The chemical problem at this site is a mixed surface, where lysines, acidic groups and exposed backbone lie among cysteines and hydrophobic side chains. A binder has to cover the nonpolar parts while compensating any polar group it takes away from water. The target is large ribosomal subunit protein uL24 from Nitratidesulfovibrio vulgaris.

Target sequence: MKQFRIRKDDKVVVIAGKDKGKIGKVLKVLPKKDGVLVEKVNMVKRHMRANPYRQQPGGIIEKEMPLDISNVMVMCDACAKATKVGYRYTEDGKKVRFCKKCNEIIG

Starting antibody Fv: VH: EVQLVQSGAEVKKPGSSVKVSCKASGYSFRNSEISWVRQAPGQGLEWMGEISIYSGDTYYAQKFQGRVTITADESTSTAYMELSSLRSEDTAVYYCARTILTRDTSITYWGQGTLVTVSS VL: NFMLTQPHSVSESPGKTVTISCTRSSGKIEHTHVQWYQQRPGSAPTTVIYRGSKRPSGVPDRFSGSIDSSSNSASLTISGLKTEDEADYYCQSSDAILNVSVFGGGTKLTVL

A model of the two together, with the target as the first chain:
């Protein structure tokens, strides 16, 4: 069973590929494709047709395309480092993610 | 109160090594990052490297890679920086800086500095 | 690697406001923690701003920090300048992958 430690709204850094070094917010995790959409990362240009029924003018737009989830790491907000994520339980039994580099809770 | 107390000034010959200590007090030592920063006379601050105490990971500026070693001893709450193959241009004040990490803060506290003089 | 560029010096009269800039050459500064340090002659640095805009306890609220993503820069602003504010000021930022850090070249503030 696939378990991804990366979640929507996480801040991540790209660690491999053409976008290496870019940082952005996770827009969506794509479990079936082992992929992740990251805001303003892996951009392509698309030619959009006008759609008057939806009041959408045509033109060229930019869209994020999936990255392989193995090519990103979570950025810890406390230490500002790319980190692997661990799990532990709080005193009231809730499972939380923590930064393996500085031991602070991620969420 | 957070305090960082460094070892005393040293005079070294070229080609030798120096090991500067930095004893931390206040807060748990383990929730710290200890970095080393030097300042040559009349110059700015230059980051050398750091250790994340919790993980034991070290990071070094490329300029110092291979010459600097940063370690820590949790039992004494002390970090060390060793710089090898000393040259006259290594004459500087060496600071340790401790960043205490909590959920809401990442405040850095500085030691008093250690003057290392490299002369023939 | 990247560089942080600061003006070499700034000056202003007591009671006025100065802003010290810190421009990052590559990589987005807004995704890093930016610290500002004050160093008086003969003394160790002290932290006046961390995480771009936050003040440690004991630092006067006339010190403020900001991030401008469009210019890829950080700014330290000191209002109501006092003669004790005369010091060198350094910004610091880090590389997100290598986890190495860089200081700006420093800015000498003179209060005339």
């Amino acid at each position: 069973m696939k378990q991804f430690r990366i979640r929507k709204d996480d801040k991540v850094v790209v660690i491999a590929g053409k976008d290496k070094g870019k940082i952005g917010k996770v827009l969506k995790v794509l479990p079936k494709k082992d992929g992740v959409l990251v805001e303003k990362v892996n951009m392509v240009k698309r030619h959009m047709r006008a759609n008057p029924y939806r009041q959408q003018p045509g033109g060229i737009i930019e869209k994020e395309m999936p990255l392989d989830i193995s090519n990103v790491m979570v950025m810890c907000d406390a230490c500002a480092k790319a980190t692997k994520v661990g799990y532990r339980y709080t005193e009231d039994g809730k499972k939380v993610r923590f930064c393996k580099k500085c031991n602070e809770i991620i969420g | 109160e957070v305090q960082l107390v460094q070892s005393g000034a040293e005079v070294k010959k070229p080609g030798s090594s120096v090991k500067v200590s930095c004893k931390a007090s206040g807060y748990s030592f383990r929730n710290s990052e200890i970095s080393w920063v030097r300042q040559a006379p009349g110059q700015g601050l230059e980051w050398m490297g750091e250790i994340s105490i919790y993980s034991g990971d070290t990071y070094y500026a490329q300029k110092f890679q291979g010459r600097v070693t940063i370690t820590a001893d949790e039992s004494t709450s002390t970090a060390y920086m060793e710089l090898s193959s000393l040259r006259s241009e290594d004459t500087a004040v060496y600071y340790c800086a401790r960043t205490i990490l909590t959920r809401d803060t990442s405040i850095t506290y500085w030691g008093q500095g250690t003057l290392v003089t490299v002369s023939s | 690697n990247f560089m942080l560029t600061q003006p070499h010096s700034v000056s202003e009269s007591p009671g006025k406001t100065v802003t010290i800039s810190c421009t990052r050459s590559s990589g987005k500064i807004e995704h890093t923690h930016v610290q500002w340090y004050q160093q008086r002659p003969g003394s160790a640095p002290t932290t006046v701003i961390y995480r771009g805009s936050k003040r440690p306890s004991g630092v006067p609220d006339r010190f403020s920090g900001s991030i401008d993503s469009s210019s890829n820069s950080a700014s330290l602003t000191i209002s109501g300048l006092k003669t004790e504010d005369e010091a060198d000021y350094y910004c610091q930022s880090s590389d997100a992958i290598l986890n190495v850090s860089v200081f700006g070249g420093g800015t000498k503030l003179t209060v005339l």

Nothing here is measured: every structure and outcome is a computed prediction. Numbering is sequential along each chain and follows no antibody scheme. Binder residues carry a VH or VL label, and all other numbered residues belong to the target. Each variant is built on, and compared with, the best design so far, the incumbent.

## Variant 1: VL 33

The way I see it, VL H33F is a non-event for predicted binding. In CDR-L1, histidine hydrogen-bonds to the Asp77 backbone and touches Ala78 and Ala80. Phenylalanine gives up the bond but rests against Asp77 and Ala80, apparently an even trade. The starting design remains the incumbent.

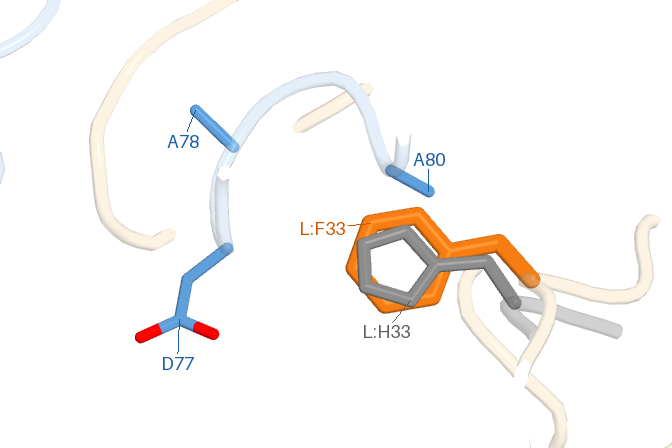
VL H33F beside Asp77, Ala78 and Ala80, with the old side chain gray, the new one orange and target residues blue. In every panel, a dashed line is a polar contact in that particular model; the text counts only contacts that most of the models share.

## Variant 2: VH 54

For the VH Y54W variant, we'd expect weaker binding than the incumbent's. This CDR-H2 tyrosine lies against Lys100, Cys102 and Asn103, hydrogen-bonding to the last. Tryptophan reaches Phe98 and bonds to the Lys100 backbone, but loses Cys102 and the Asn103 bond. The larger ring may fit this loop less well, and it is dropped.

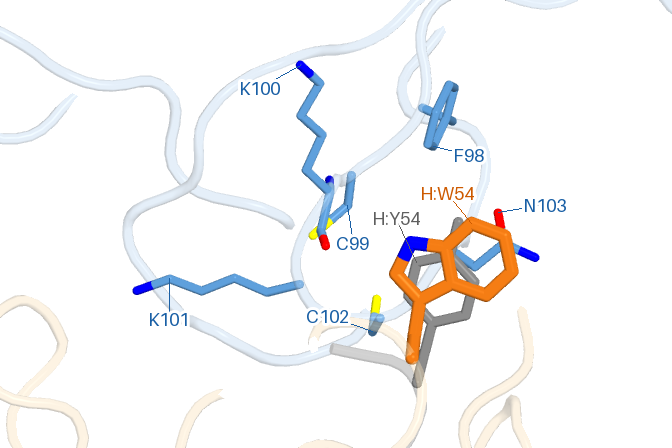
VH Y54W with the target stretch from Phe98 to Asn103.

## Variant 3: VH 55 and 102, VL 99

In summary, VH S55M + VH T102Y + VL N99Q sends predicted binding sharply downward. In the incumbent, VH Ser55 meets Lys101, VH Thr102 grazes Ala78 and Glu104, and VL Asn99 leans on Lys81. The variant cannot be placed reliably on the target, so contacts cannot identify the culprit. No swap is kept.

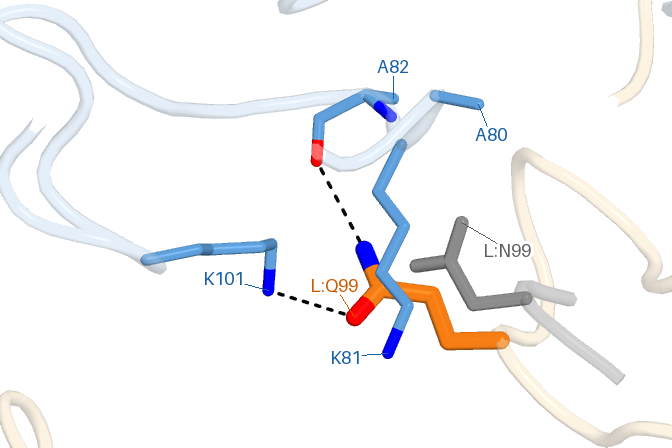
VL N99Q with Ala80, Lys81, Ala82 and Lys101.

## Variant 4: VH 55 and 57

If we introduce VH S55Y + VH D57Y, the prediction is steady binding. VH Tyr55 extends serine's contact with Lys101 to Lys100 and Asn103, and VH Tyr57 settles on Lys101, which aspartate only brushes. However, VH Tyr54 loses Lys100 and Cys102, so the neighboring rings may simply compete for one surface. The incumbent stays.

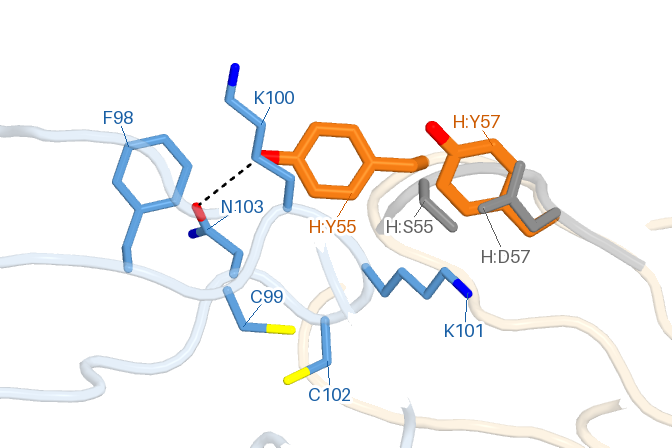
VH S55Y + VH D57Y near Lys100, Lys101 and Asn103.

## Variant 5: VH 33

Model output for VH E33R: severely impaired binding. The CDR-H1 glutamate forms a salt bridge with Lys81, so arginine would put like charges together. Repulsion is plausible, although there is no dependable structure of the variant to check. Glutamate stays.

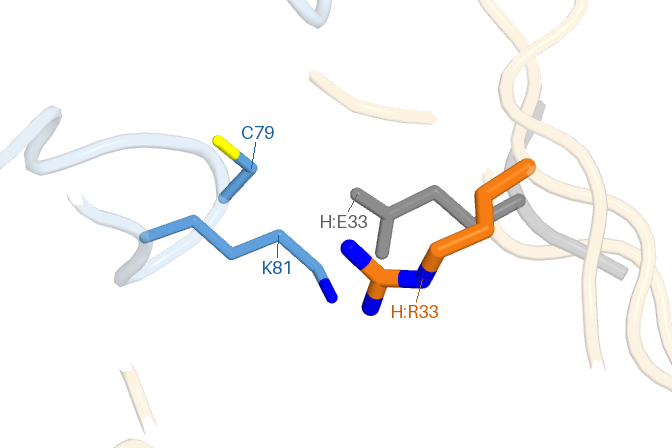
VH E33R with Cys79 and Lys81.

## Variant 6: VH 57 and 101

Our model suggests that VH D57E + VH L101H enhances recognition of the target. In CDR-H3, histidine keeps leucine's contacts with Cys79 and Cys102 while also touching Ala78 and hydrogen-bonding to its backbone. VH Glu57 still only skims Lys101. Elsewhere, VH Asn31 gains a bond to Asn103, VH Ser52 to the Lys101 backbone, and VH Ser106 to the Ala78 backbone.

A ring that both packs and hydrogen-bonds seems suited to this loop, but neither swap is tested alone. Both enter the new incumbent.

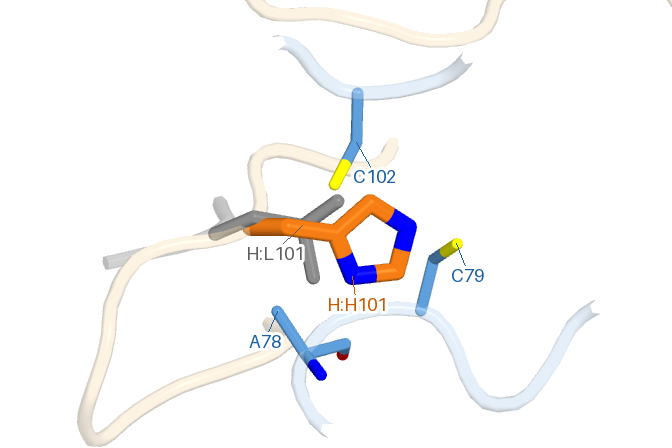
VH L101H with Ala78, Cys79 and Cys102.

## Variant 7: VL 33 and 96

As I read it, VL H33L + VL A96L makes little difference to predicted binding. VL Leu33 keeps Cys79 and Ala80 but loses Ala78 and the Asp77 backbone bond, which VL Arg51 takes up. VL Leu96 merely repeats alanine's contact with Met75 and its backbone bond to Ala82. Neither is carried forward.

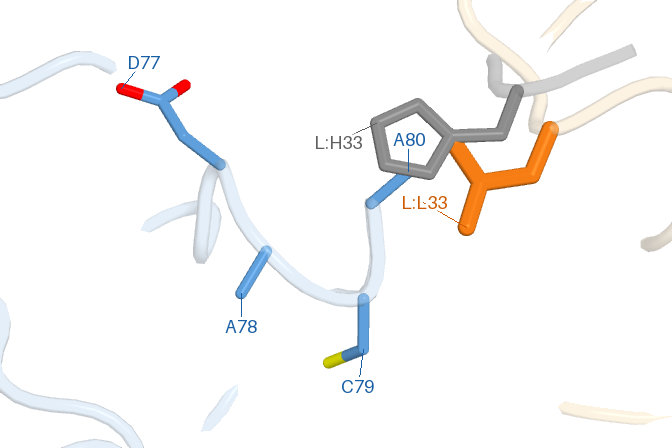
VL H33L with the target loop from Asp77 to Ala80.

## Variant 8: VH 54, VL 97

For VH Y54R + VL I97L, we'd expect binding that is probably weaker than the incumbent's. Tyrosine now covers Phe98, Lys100 and Asn103, whereas arginine retains only Asn103, perhaps because a cation sits poorly beside lysines. VL Leu97 preserves isoleucine's contacts with Val13, Ile15 and Lys20. That hints at the arginine without isolating it, and the incumbent stands.

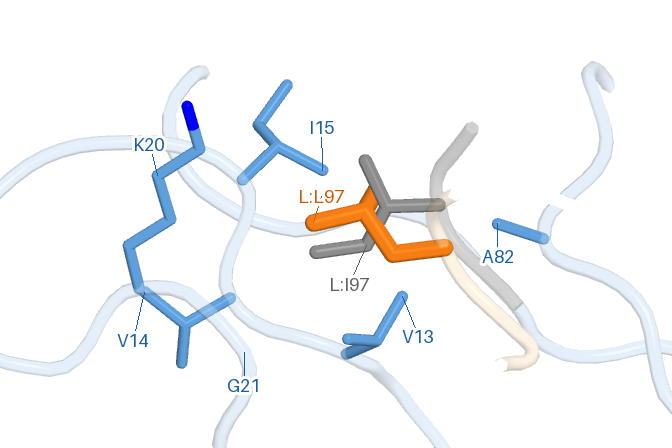
VL I97L near Val13, Ile15 and Lys20.

## Variant 9: VH 54, VL 51 and 99

For VH Y54L + VL R51I + VL N99W, the direction of predicted binding is downward. VH Leu54 keeps tyrosine's partners. In CDR-L2, isoleucine forfeits arginine's bond to the Ala78 backbone and finds no lasting contact. VL Trp99 still touches Lys81 and Lys101 but lacks asparagine's bond to Lys101. Lost hydrogen bonds may explain the decline, and all three swaps are dropped.

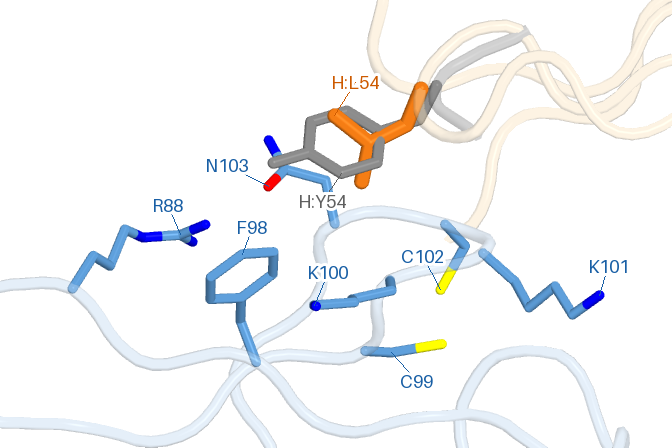
VH Y54L near Phe98, Lys100 and Asn103.

## Variant 10: VH 54, VL 32 and 33

If we introduce VH Y54F + VL T32S + VL H33L, we see slightly tighter modelled binding. Phenylalanine covers Phe98, Lys100 and Asn103 without tyrosine's hydroxyl. VL Ser32, like threonine, hardly reaches Ala80. VL Leu33 again sits on Cys79 and Ala80 while VL Arg51 takes over the Asp77 bond. These contacts do not clearly explain the small gain. All three swaps join the incumbent.

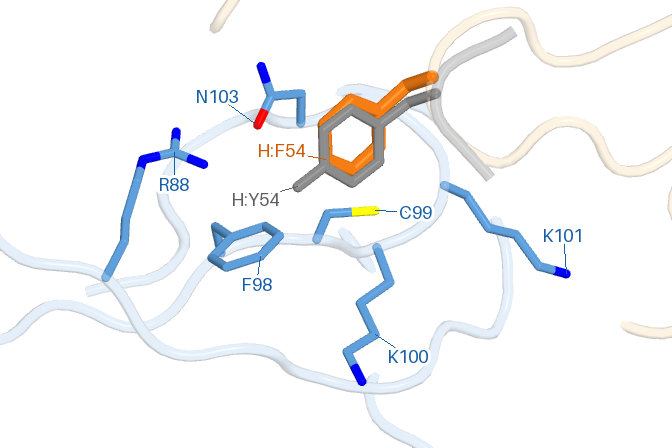
VH Y54F near Phe98, Lys100 and Asn103.

## Variant 11: VL 31

Model output for VL H31Y: essentially unaltered binding. Tyrosine keeps histidine's contact with Ile23 and adds Lys11, but extra coverage here seems to be worth little. Histidine stays.

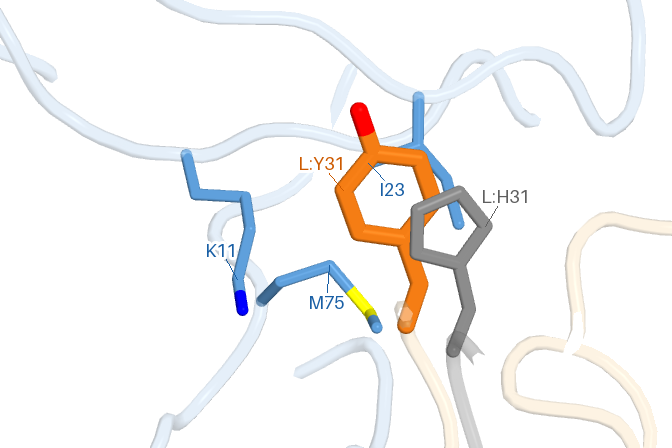
VL H31Y with Lys11, Ile23 and Met75.

## Variant 12: VH 54

Our model suggests that VH F54D hinders recognition. Aspartate scarcely reaches Phe98, Lys100 and Asn103, and VH Arg103 loses its backbone bond with Glu104. Even beside a lysine, a small charged group apparently cannot replace the ring's nonpolar face. Phenylalanine is retained.

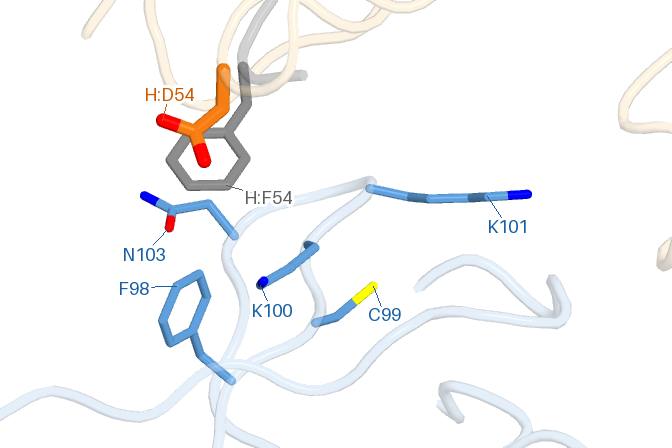
VH F54D near Phe98, Lys100 and Asn103.

## Variant 13: VH 59, VL 99

To my eye, VH Y59D + VL N99Q is neutral for predicted binding. Aspartate turns a glancing contact with Lys101 into a salt bridge, and VH Glu57 also pairs with that lysine. Glutamine keeps asparagine's partners and adds a bond to the Ala82 backbone. The cost of dehydrating charges, and the lost bond from VH Ser52 to Lys101, may cancel these gains. The incumbent holds.

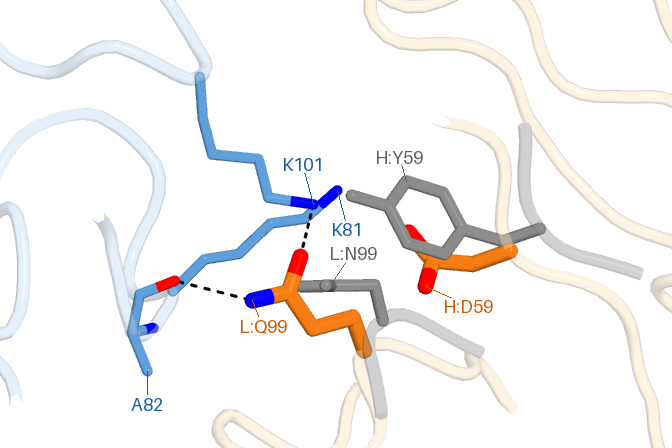
VH Y59D + VL N99Q with Lys81, Ala82 and Lys101.

## Variant 14: VH 31, VL 31 and 97

For VH N31S + VL H31F + VL I97H, we'd expect far weaker binding than the incumbent's. VH Ser31 loses asparagine's bond to Asn103, while VL Phe31 keeps Ile23. VL His97 trades Val13 for Ile15 and Lys20, and neighboring VL Ala96 loses its backbone bond to Ala82. A polar ring on this hydrophobic patch may displace CDR-L3, though no swap can be blamed alone. None is kept.

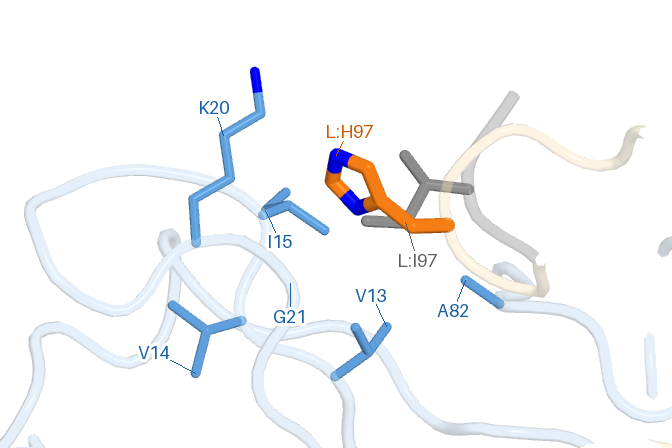
VL I97H near Val13, Ile15, Lys20 and Ala82.

## Variant 15: VH 52

In short, VH S52W moves predicted binding upward. Serine offers a hydrogen bond to the Lys101 backbone, whereas tryptophan spreads across Cys79, Lys81, Lys101 and Cys102. Lys81 loses its salt bridges to VH Glu33 and VH Glu50 but gains a bond from VL Ser94, and VH Glu57 pairs with Lys101. Broad packing, with these new polar contacts, seems to outweigh the losses. The swap is kept.

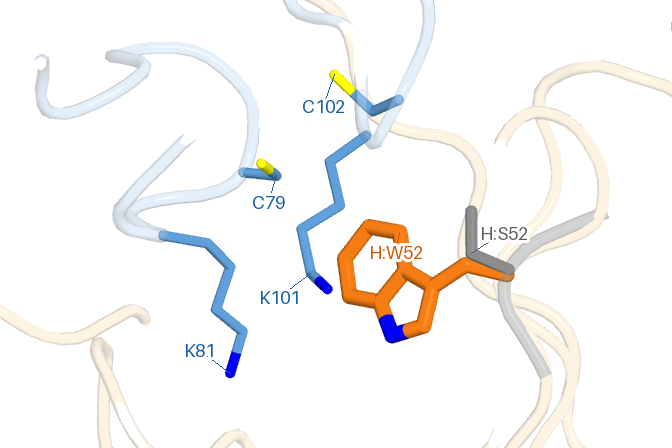
VH S52W with Cys79, Lys81, Lys101 and Cys102.

## The final design and what the predictions favor

The best design carries VH S52W + VH Y54F + VH D57E + VH L101H + VL T32S + VL H33L. It is predicted to bind far better than the start, with moderate confidence in the modelled interface.

Final sequence: VH: EVQLVQSGAEVKKPGSSVKVSCKASGYSFRNSEISWVRQAPGQGLEWMGEIWIFSGETYYAQKFQGRVTITADESTSTAYMELSSLRSEDTAVYYCARTIHTRDTSITYWGQGTLVTVSS VL: NFMLTQPHSVSESPGKTVTISCTRSSGKIEHSLVQWYQQRPGSAPTTVIYRGSKRPSGVPDRFSGSIDSSSNSASLTISGLKTEDEADYYCQSSDAILNVSVFGGGTKLTVL

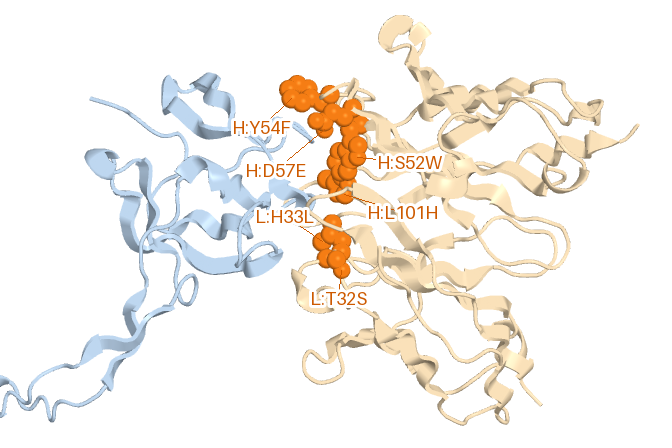
The final complex, with the target pale blue, the binder pale orange and side chains that differ from the start as orange spheres.

The predictions favor rings over the target's cysteine-bearing loops: tryptophan at VH 52, phenylalanine or tyrosine at VH 54, and a hydrogen-bonding histidine at VH 101, tested only together with VH Glu57. Around them, they favor keeping polar partners for the target backbone at VL Arg51 and VH Ser106, VH Asn31 facing Asn103, and an aliphatic side chain at VL 97. VL 31 and VL 33 are more permissive.

They disfavor tryptophan, aspartate and probably arginine at VH 54, and strongly disfavor arginine at VH 33, opposite Lys81. Extra contacts alone, even salt bridges, do not reliably improve predicted binding.